# Mutating a nanobody against ribosomal protein uL29

The target is the bacterial large ribosomal subunit protein uL29.

Target sequence: MKWTEIKTKQVSELEHDLATAKARIVDLRFKAQSGALKHVHEIGSARKEISHLLTRIHQLRHTDGSSDISGKQE

Starting nanobody (VHH), numbered sequentially along the chain: QVQLQESGGGLVQAGGSLRLSCAASGSIDDDVEMGWYRQAPGKQRELVAVILSGVTRYADSVKGRFTISRDNAKNTVYLQMDSLRPEDTAVYYCNALPFSPYPPDYWGQGTQVTVSS

All structures and binding effects here are model predictions, and experiments might show otherwise.

## 1. Position 53 in CDR2

Problem. Would S to P at binder position 53 tighten or loosen the predicted grip on the target?

Solution. Loosen it. The serine lies against target K22 and hydrogen-bonds to it, whereas proline makes no lasting contact, although binder D31 now packs against that lysine. Proline also restricts the backbone, which may suit this loop poorly. The starting sequence remains the working design.

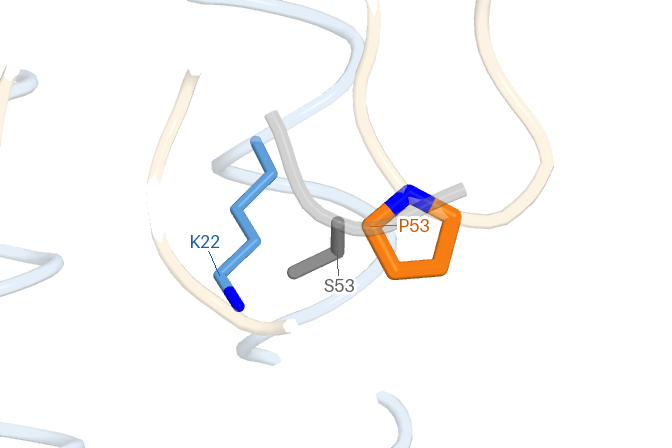
S to P at position 53 beside target K22, with the old side chain in gray, the new one in orange and the target in blue. These views use one predicted model apiece and draw its polar contacts as dashes; the text counts only contacts that most of the models share.

## 2. Position 57 in CDR2

Problem. Is R to V at binder position 57 favourable or unfavourable for predicted binding?

Solution. Strongly unfavourable. Arginine lays its long chain against target V26 and F30 and ends in a salt bridge with D27. Valine has neither the reach nor the charge, which probably explains why the mutant cannot be placed on the target with confidence. R57 stays.

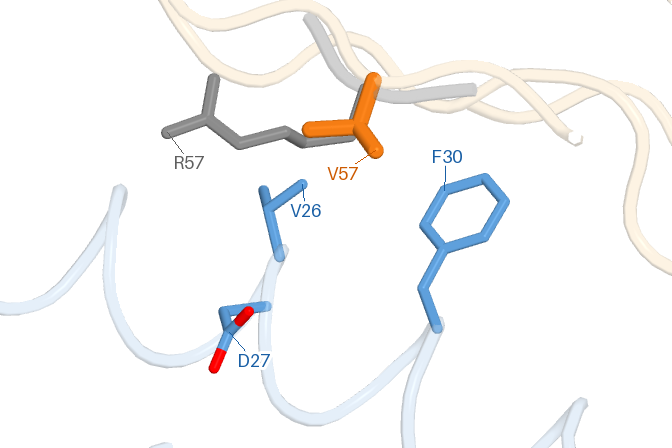
R to V at position 57, with target V26, D27 and F30.

## 3. Position 31 in CDR1

Problem. In which direction does D to V at binder position 31 push predicted binding?

Solution. Steeply downward. The aspartate forms a salt bridge with target K22 and rests against L54. With valine, no reliable binding arrangement emerges. A hydrophobic side chain might suit the leucine, but it cannot pair with the lysine's charge, which seems to matter more. D31 stays.

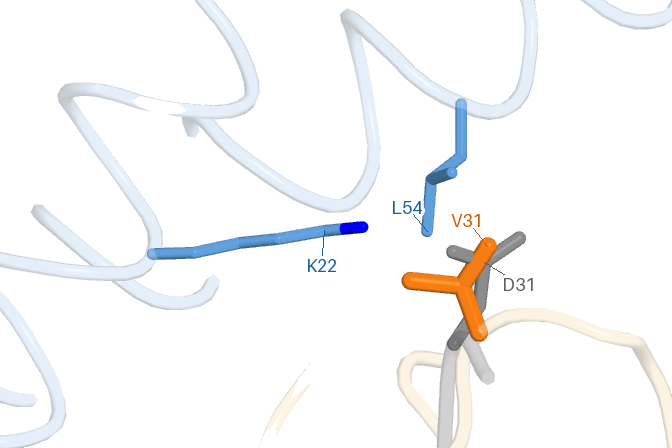
D to V at position 31, with target K22 and L54.

## 4. Position 58 in CDR2

Problem. Is the target predicted to be bound less tightly after Y to W at binder position 58?

Solution. No, about equally tightly. Both rings only graze target F30, so the larger one apparently finds little extra surface to cover. Binder L97 picks up a contact with target R47, to no evident benefit. The working design is unchanged.

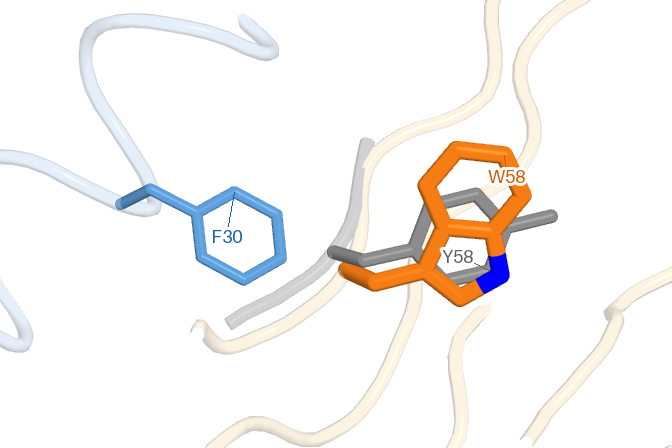
Y to W at position 58, with target F30.

## 5. Position 52 in CDR2

Problem. Would L to F at binder position 52 tighten or loosen the modelled grip?

Solution. Tighten it. Leucine touches target K22 and V26, and phenylalanine keeps both while reaching I25 and I50. The broader ring probably covers this hydrophobic patch more completely. Target K22 also trades its hydrogen bond with binder S53 for a backbone hydrogen bond with binder D30. This mutant becomes the working design.

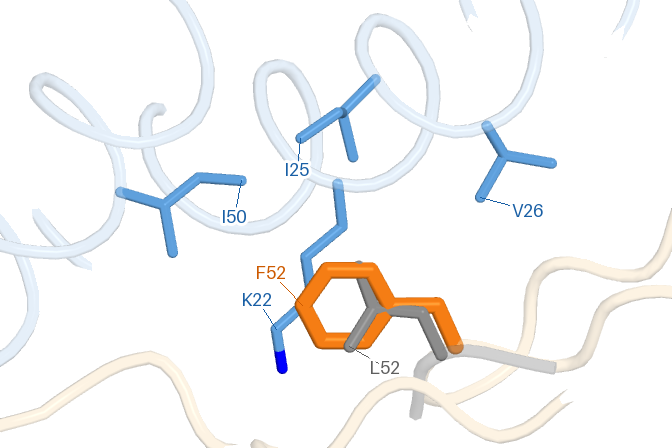
L to F at position 52, with target K22, I25, V26 and I50.

## 6. Position 99 in CDR3

Problem. Is F to Y at binder position 99 expected to be favourable or unfavourable for binding?

Solution. Favourable. Tyrosine preserves the ring's packing against target I25, R47 and I50, and adds a hydrogen bond to R29 and a backbone hydrogen bond with S51. The likely advantage is a hydroxyl that finds a polar partner without disturbing the ring's fit. Y99 joins F52 in the working design.

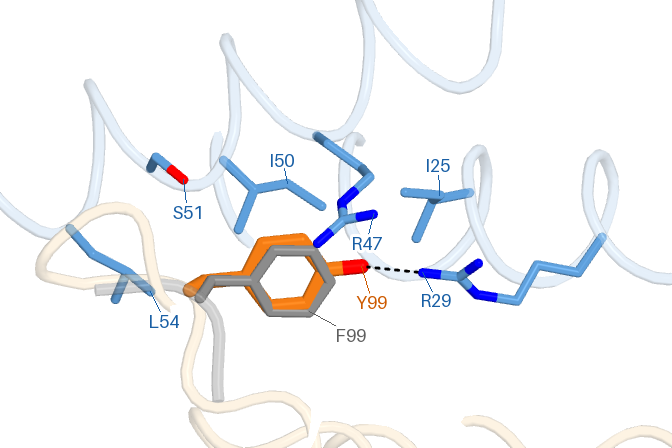
F to Y at position 99, with target I25, R29, R47, I50 and S51.

## 7. Position 99 in CDR3

Problem. Which way does Y to W at binder position 99 move predicted binding?

Solution. Far downward. Tryptophan gives up tyrosine's packing against target I25, R47 and I50, along with both hydrogen bonds, and lies against L54 instead. Its double ring seems too bulky, or wrongly shaped, for the space that tyrosine occupies. Y99 stays.

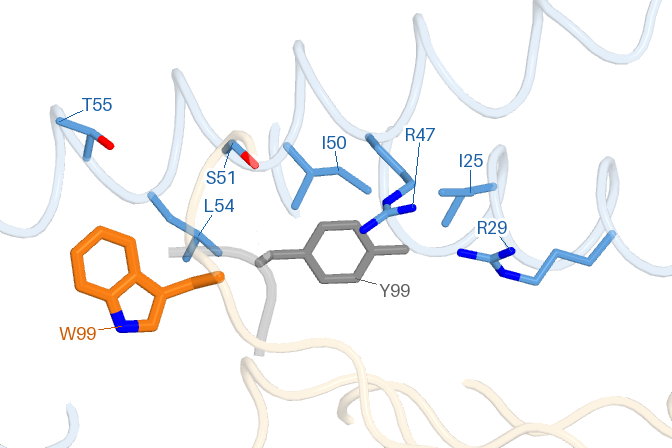
Y to W at position 99, with target I25, R29, R47, I50 and L54.

## 8. Positions 99 and 102 in CDR3

Problem. Is the target expected to be bound less tightly after Y to I at binder position 99 together with Y to F at position 102?

Solution. Yes, less tightly. Isoleucine touches target I50 and S51 but loses I25, R47 and both hydrogen bonds. Binder D105 loses its salt bridge with target R47, while binder L97 comes against R29. Neither residue at 102 holds a steady contact, so position 99 is the likelier cause, though the pair cannot prove it. Neither mutation is kept.

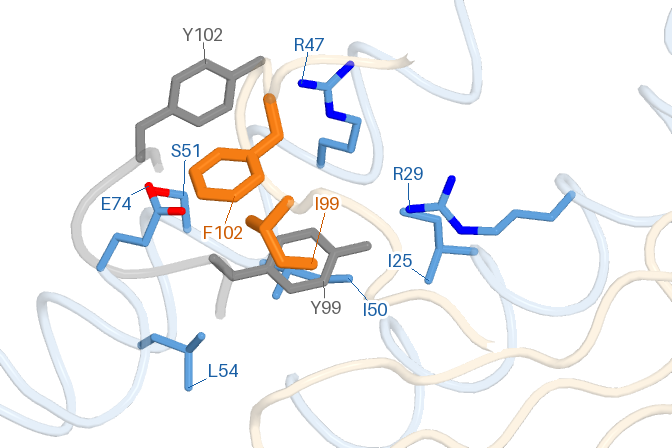
Y to I at position 99 and Y to F at position 102, with target I25, R29, R47, I50 and S51.

## 9. Position 55 in CDR2

Problem. Would V to I at binder position 55 tighten or loosen the predicted grip?

Solution. Neither, likely. Valine already sits against target A23 and V26. Isoleucine adds a contact with K22, but one extra carbon apparently buries too little to matter. The working design keeps V55.

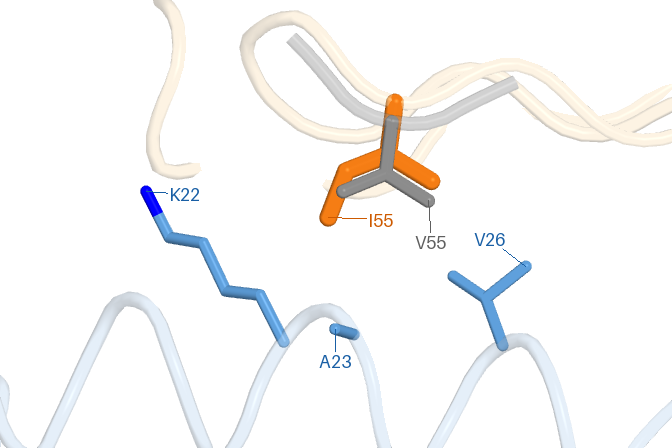
V to I at position 55, with target K22, A23 and V26.

## 10. Position 52 in CDR2

Problem. Is F to Q at binder position 52 favourable or unfavourable for modelled binding?

Solution. Very unfavourable. Phenylalanine covers target K22, I25, V26 and I50, whereas the glutamine mutant has no dependable predicted position on the target. A polar amide would find few hydrogen-bond partners on this largely greasy surface, which both leucine and phenylalanine plausibly suit better. F52 stays.

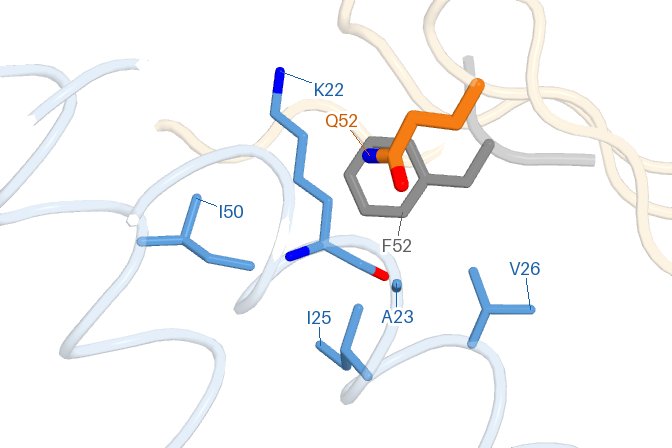
F to Q at position 52, with target K22, I25, V26 and I50.

## 11. Position 100 in CDR3

Problem. In which direction does S to A at binder position 100 push computed binding?

Solution. Nowhere; it stays about level. Alanine keeps serine's contact with target L54 but loses its hydrogen bond to T55. That bond may be worth little because water can satisfy the same groups. The working design retains S100.

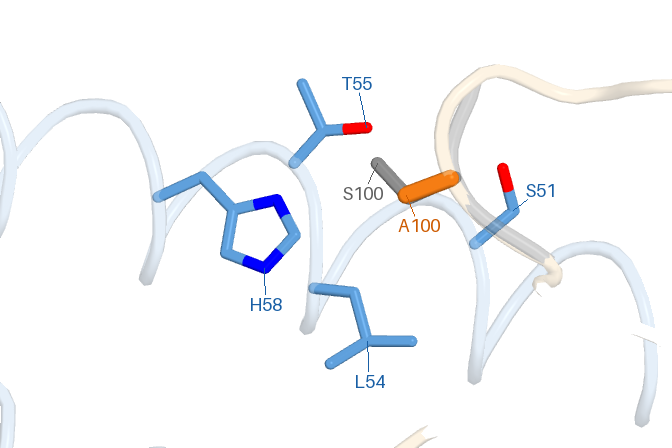
S to A at position 100, with target L54 and T55.

## 12. Position 97 in CDR3

Problem. Does the prediction have the target bound less tightly after L to W at binder position 97?

Solution. No, much as before. Tryptophan keeps leucine's contact with target R47 and extends to R29. However, binder Y99 loses touch with target I25, and the salt bridge from binder D105 to target R47 disappears. Gains and losses may simply cancel. L97 stays.

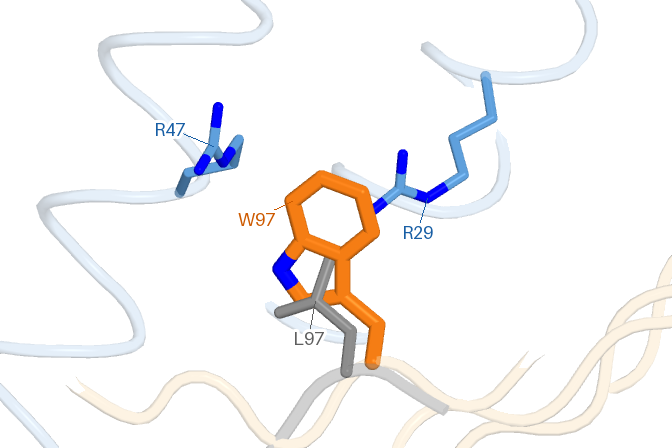
L to W at position 97, with target R29 and R47.

## 13. Position 99 in CDR3

Problem. Would Y to L at binder position 99 tighten or loosen the expected grip?

Solution. Loosen it greatly. Leucine engages only target R47, through packing and a backbone hydrogen bond, and leaves I25, R29, I50 and S51. Elsewhere, binder L47 loses target R29, binder D105 loses its salt bridge, and binder A59 meets target F30. Such scattered changes suggest that the whole nanobody shifts when leucine replaces the flat ring. Y99 stays.

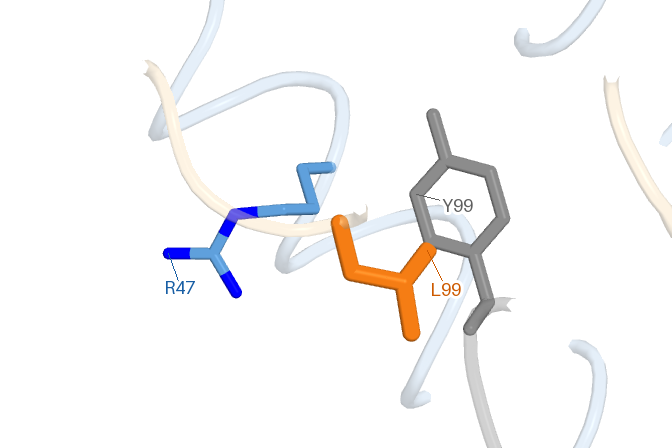
Y to L at position 99 beside target R47, with the old binder laid onto the new pose.

## 14. Position 53 in CDR2 and position 99 in CDR3

Problem. Is S to Y at binder position 53, combined with Y to I at position 99, favourable or unfavourable for predicted binding?

Solution. Strongly unfavourable. Tyrosine at 53 lies against target K22, as serine does. Isoleucine at 99 keeps target R47 and I50 but loses I25 and both hydrogen bonds. CDR1 also lets go: binder D30 and D31 lose their bonds to K22, and D31 leaves target L54. The bulky Y53 may crowd the lysine, but the blame cannot be divided between the mutations. Both are dropped.

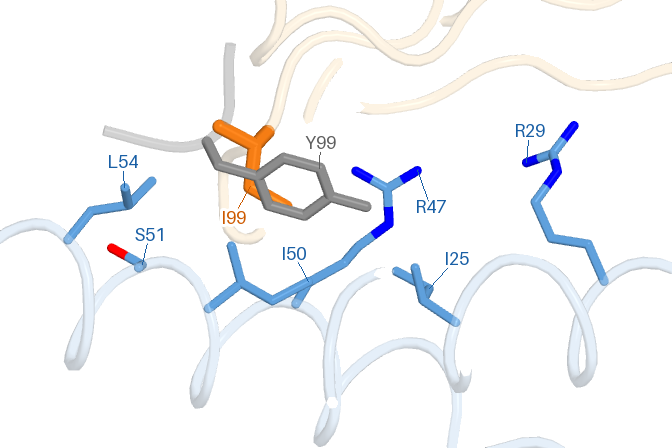
Y to I at position 99, with target I25, R29, R47, I50 and S51.

## 15. Position 53 in CDR2 and position 103 in CDR3

Problem. In which direction do S to G at binder position 53 and P to E at position 103 together push predicted binding?

Solution. Upward. The contacts do not explain why. Glycine only brushes target K22, glutamate loses proline's faint contact with target R47, and binder Y99 loses its backbone hydrogen bond with target S51. Glycine might relax the loop, or glutamate might complement the nearby positive charge, but neither mutation is tested alone. Both enter the working design.

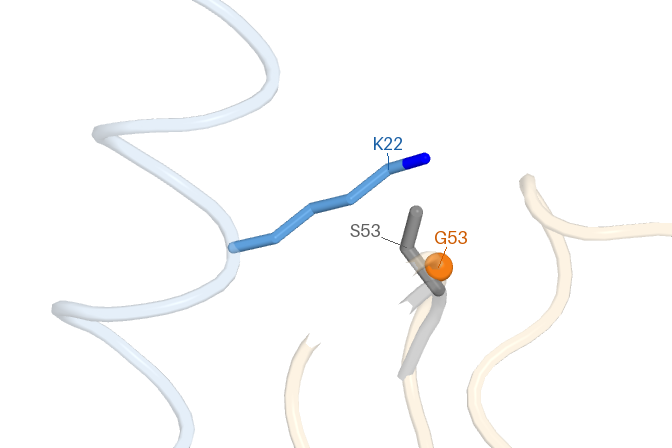
S to G at position 53, with target K22.

## 16. Position 99 in CDR3

Problem. Is the target predicted to be bound less tightly after Y to A at binder position 99?

Solution. Yes, less tightly. Alanine cannot reach target I25, R29, R47 or I50 and merely skims S51 and L54. Binder P101 settles against target S51, while binder D105 loses its salt bridge. A methyl group presumably leaves the ring's site unfilled, though the predicted penalty is milder than for leucine or tryptophan. Y99 stays.

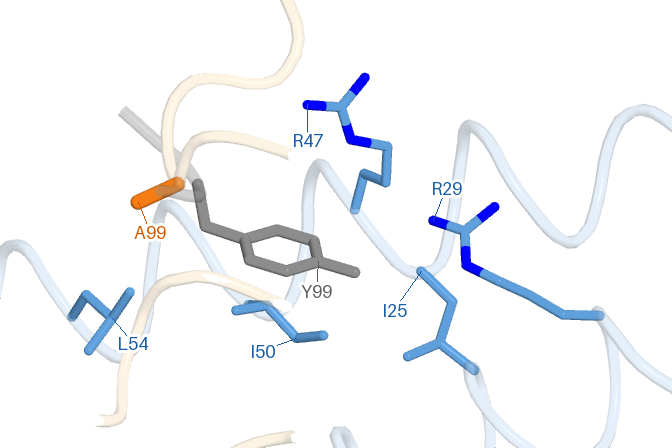
Y to A at position 99, with target I25, R29, R47, I50 and L54.

## 17. Position 57 in CDR2

Problem. Would R to K at binder position 57 tighten or loosen the computed grip?

Solution. Probably neither. Lysine preserves the packing against target V26 and F30 and the salt bridge with D27, which it also lies against. Set beside the valine mutant, this suggests that a long, positive side chain is what counts. The working design keeps R57.

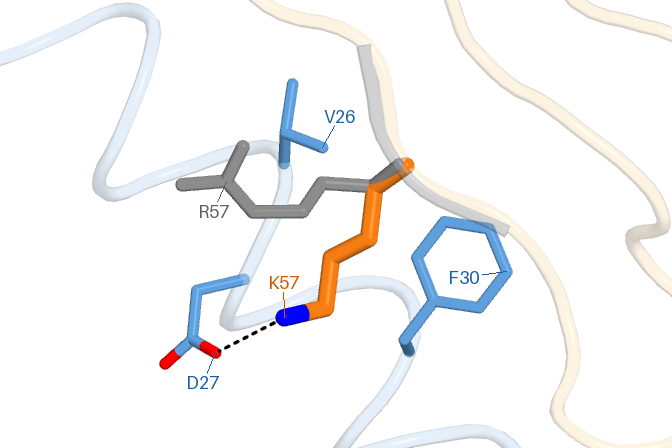
R to K at position 57, with target V26, D27 and F30.

## What the predictions favour

The best design carries L to F at position 52, S to G at position 53, F to Y at position 99 and P to E at position 103. Its interface is modelled with confidence, and its predicted binding is far better than that of the starting nanobody.

Final sequence: QVQLQESGGGLVQAGGSLRLSCAASGSIDDDVEMGWYRQAPGKQRELVAVIFGGVTRYADSVKGRFTISRDNAKNTVYLQMDSLRPEDTAVYYCNALPYSPYEPDYWGQGTQVTVSS

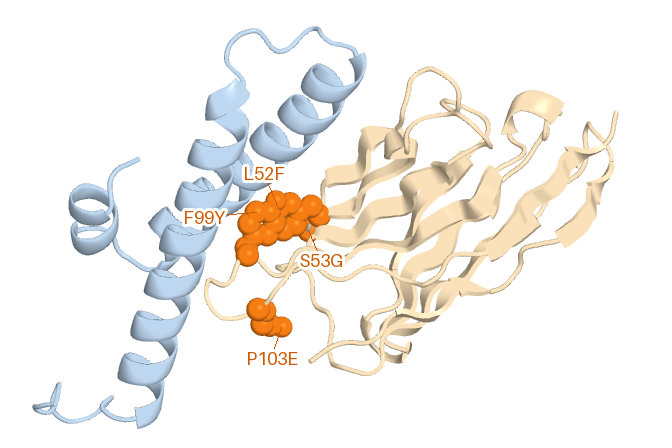
The whole final complex, with the target in pale blue, the binder in pale orange and the side chains that differ from the start as orange spheres.

The predictions favour a binder that covers the hydrophobic helical surface at target I25, V26, F30 and I50 and pairs with the surrounding charges. Two single aromatic rings do best there: phenylalanine at binder position 52, and tyrosine at 99, which also hydrogen-bonds to target R29. Binder L47, V50 and V55 extend the hydrophobic cover.

For the charges, the predictions favour aspartate at binder position 31, facing target K22, and arginine or lysine at 57, facing target D27. Binder E33 and D105 pair with target R29 and R47, though neither is mutated directly. Glycine at 53 and glutamate at 103 are supported only as a pair.

The changes to avoid, on these predictions, are valine at 31 or 57, glutamine at 52, proline at 53, and tryptophan or an aliphatic side chain at 99. Binder positions 55, 58, 97 and 100 tolerate the substitutions tried but gain nothing from them.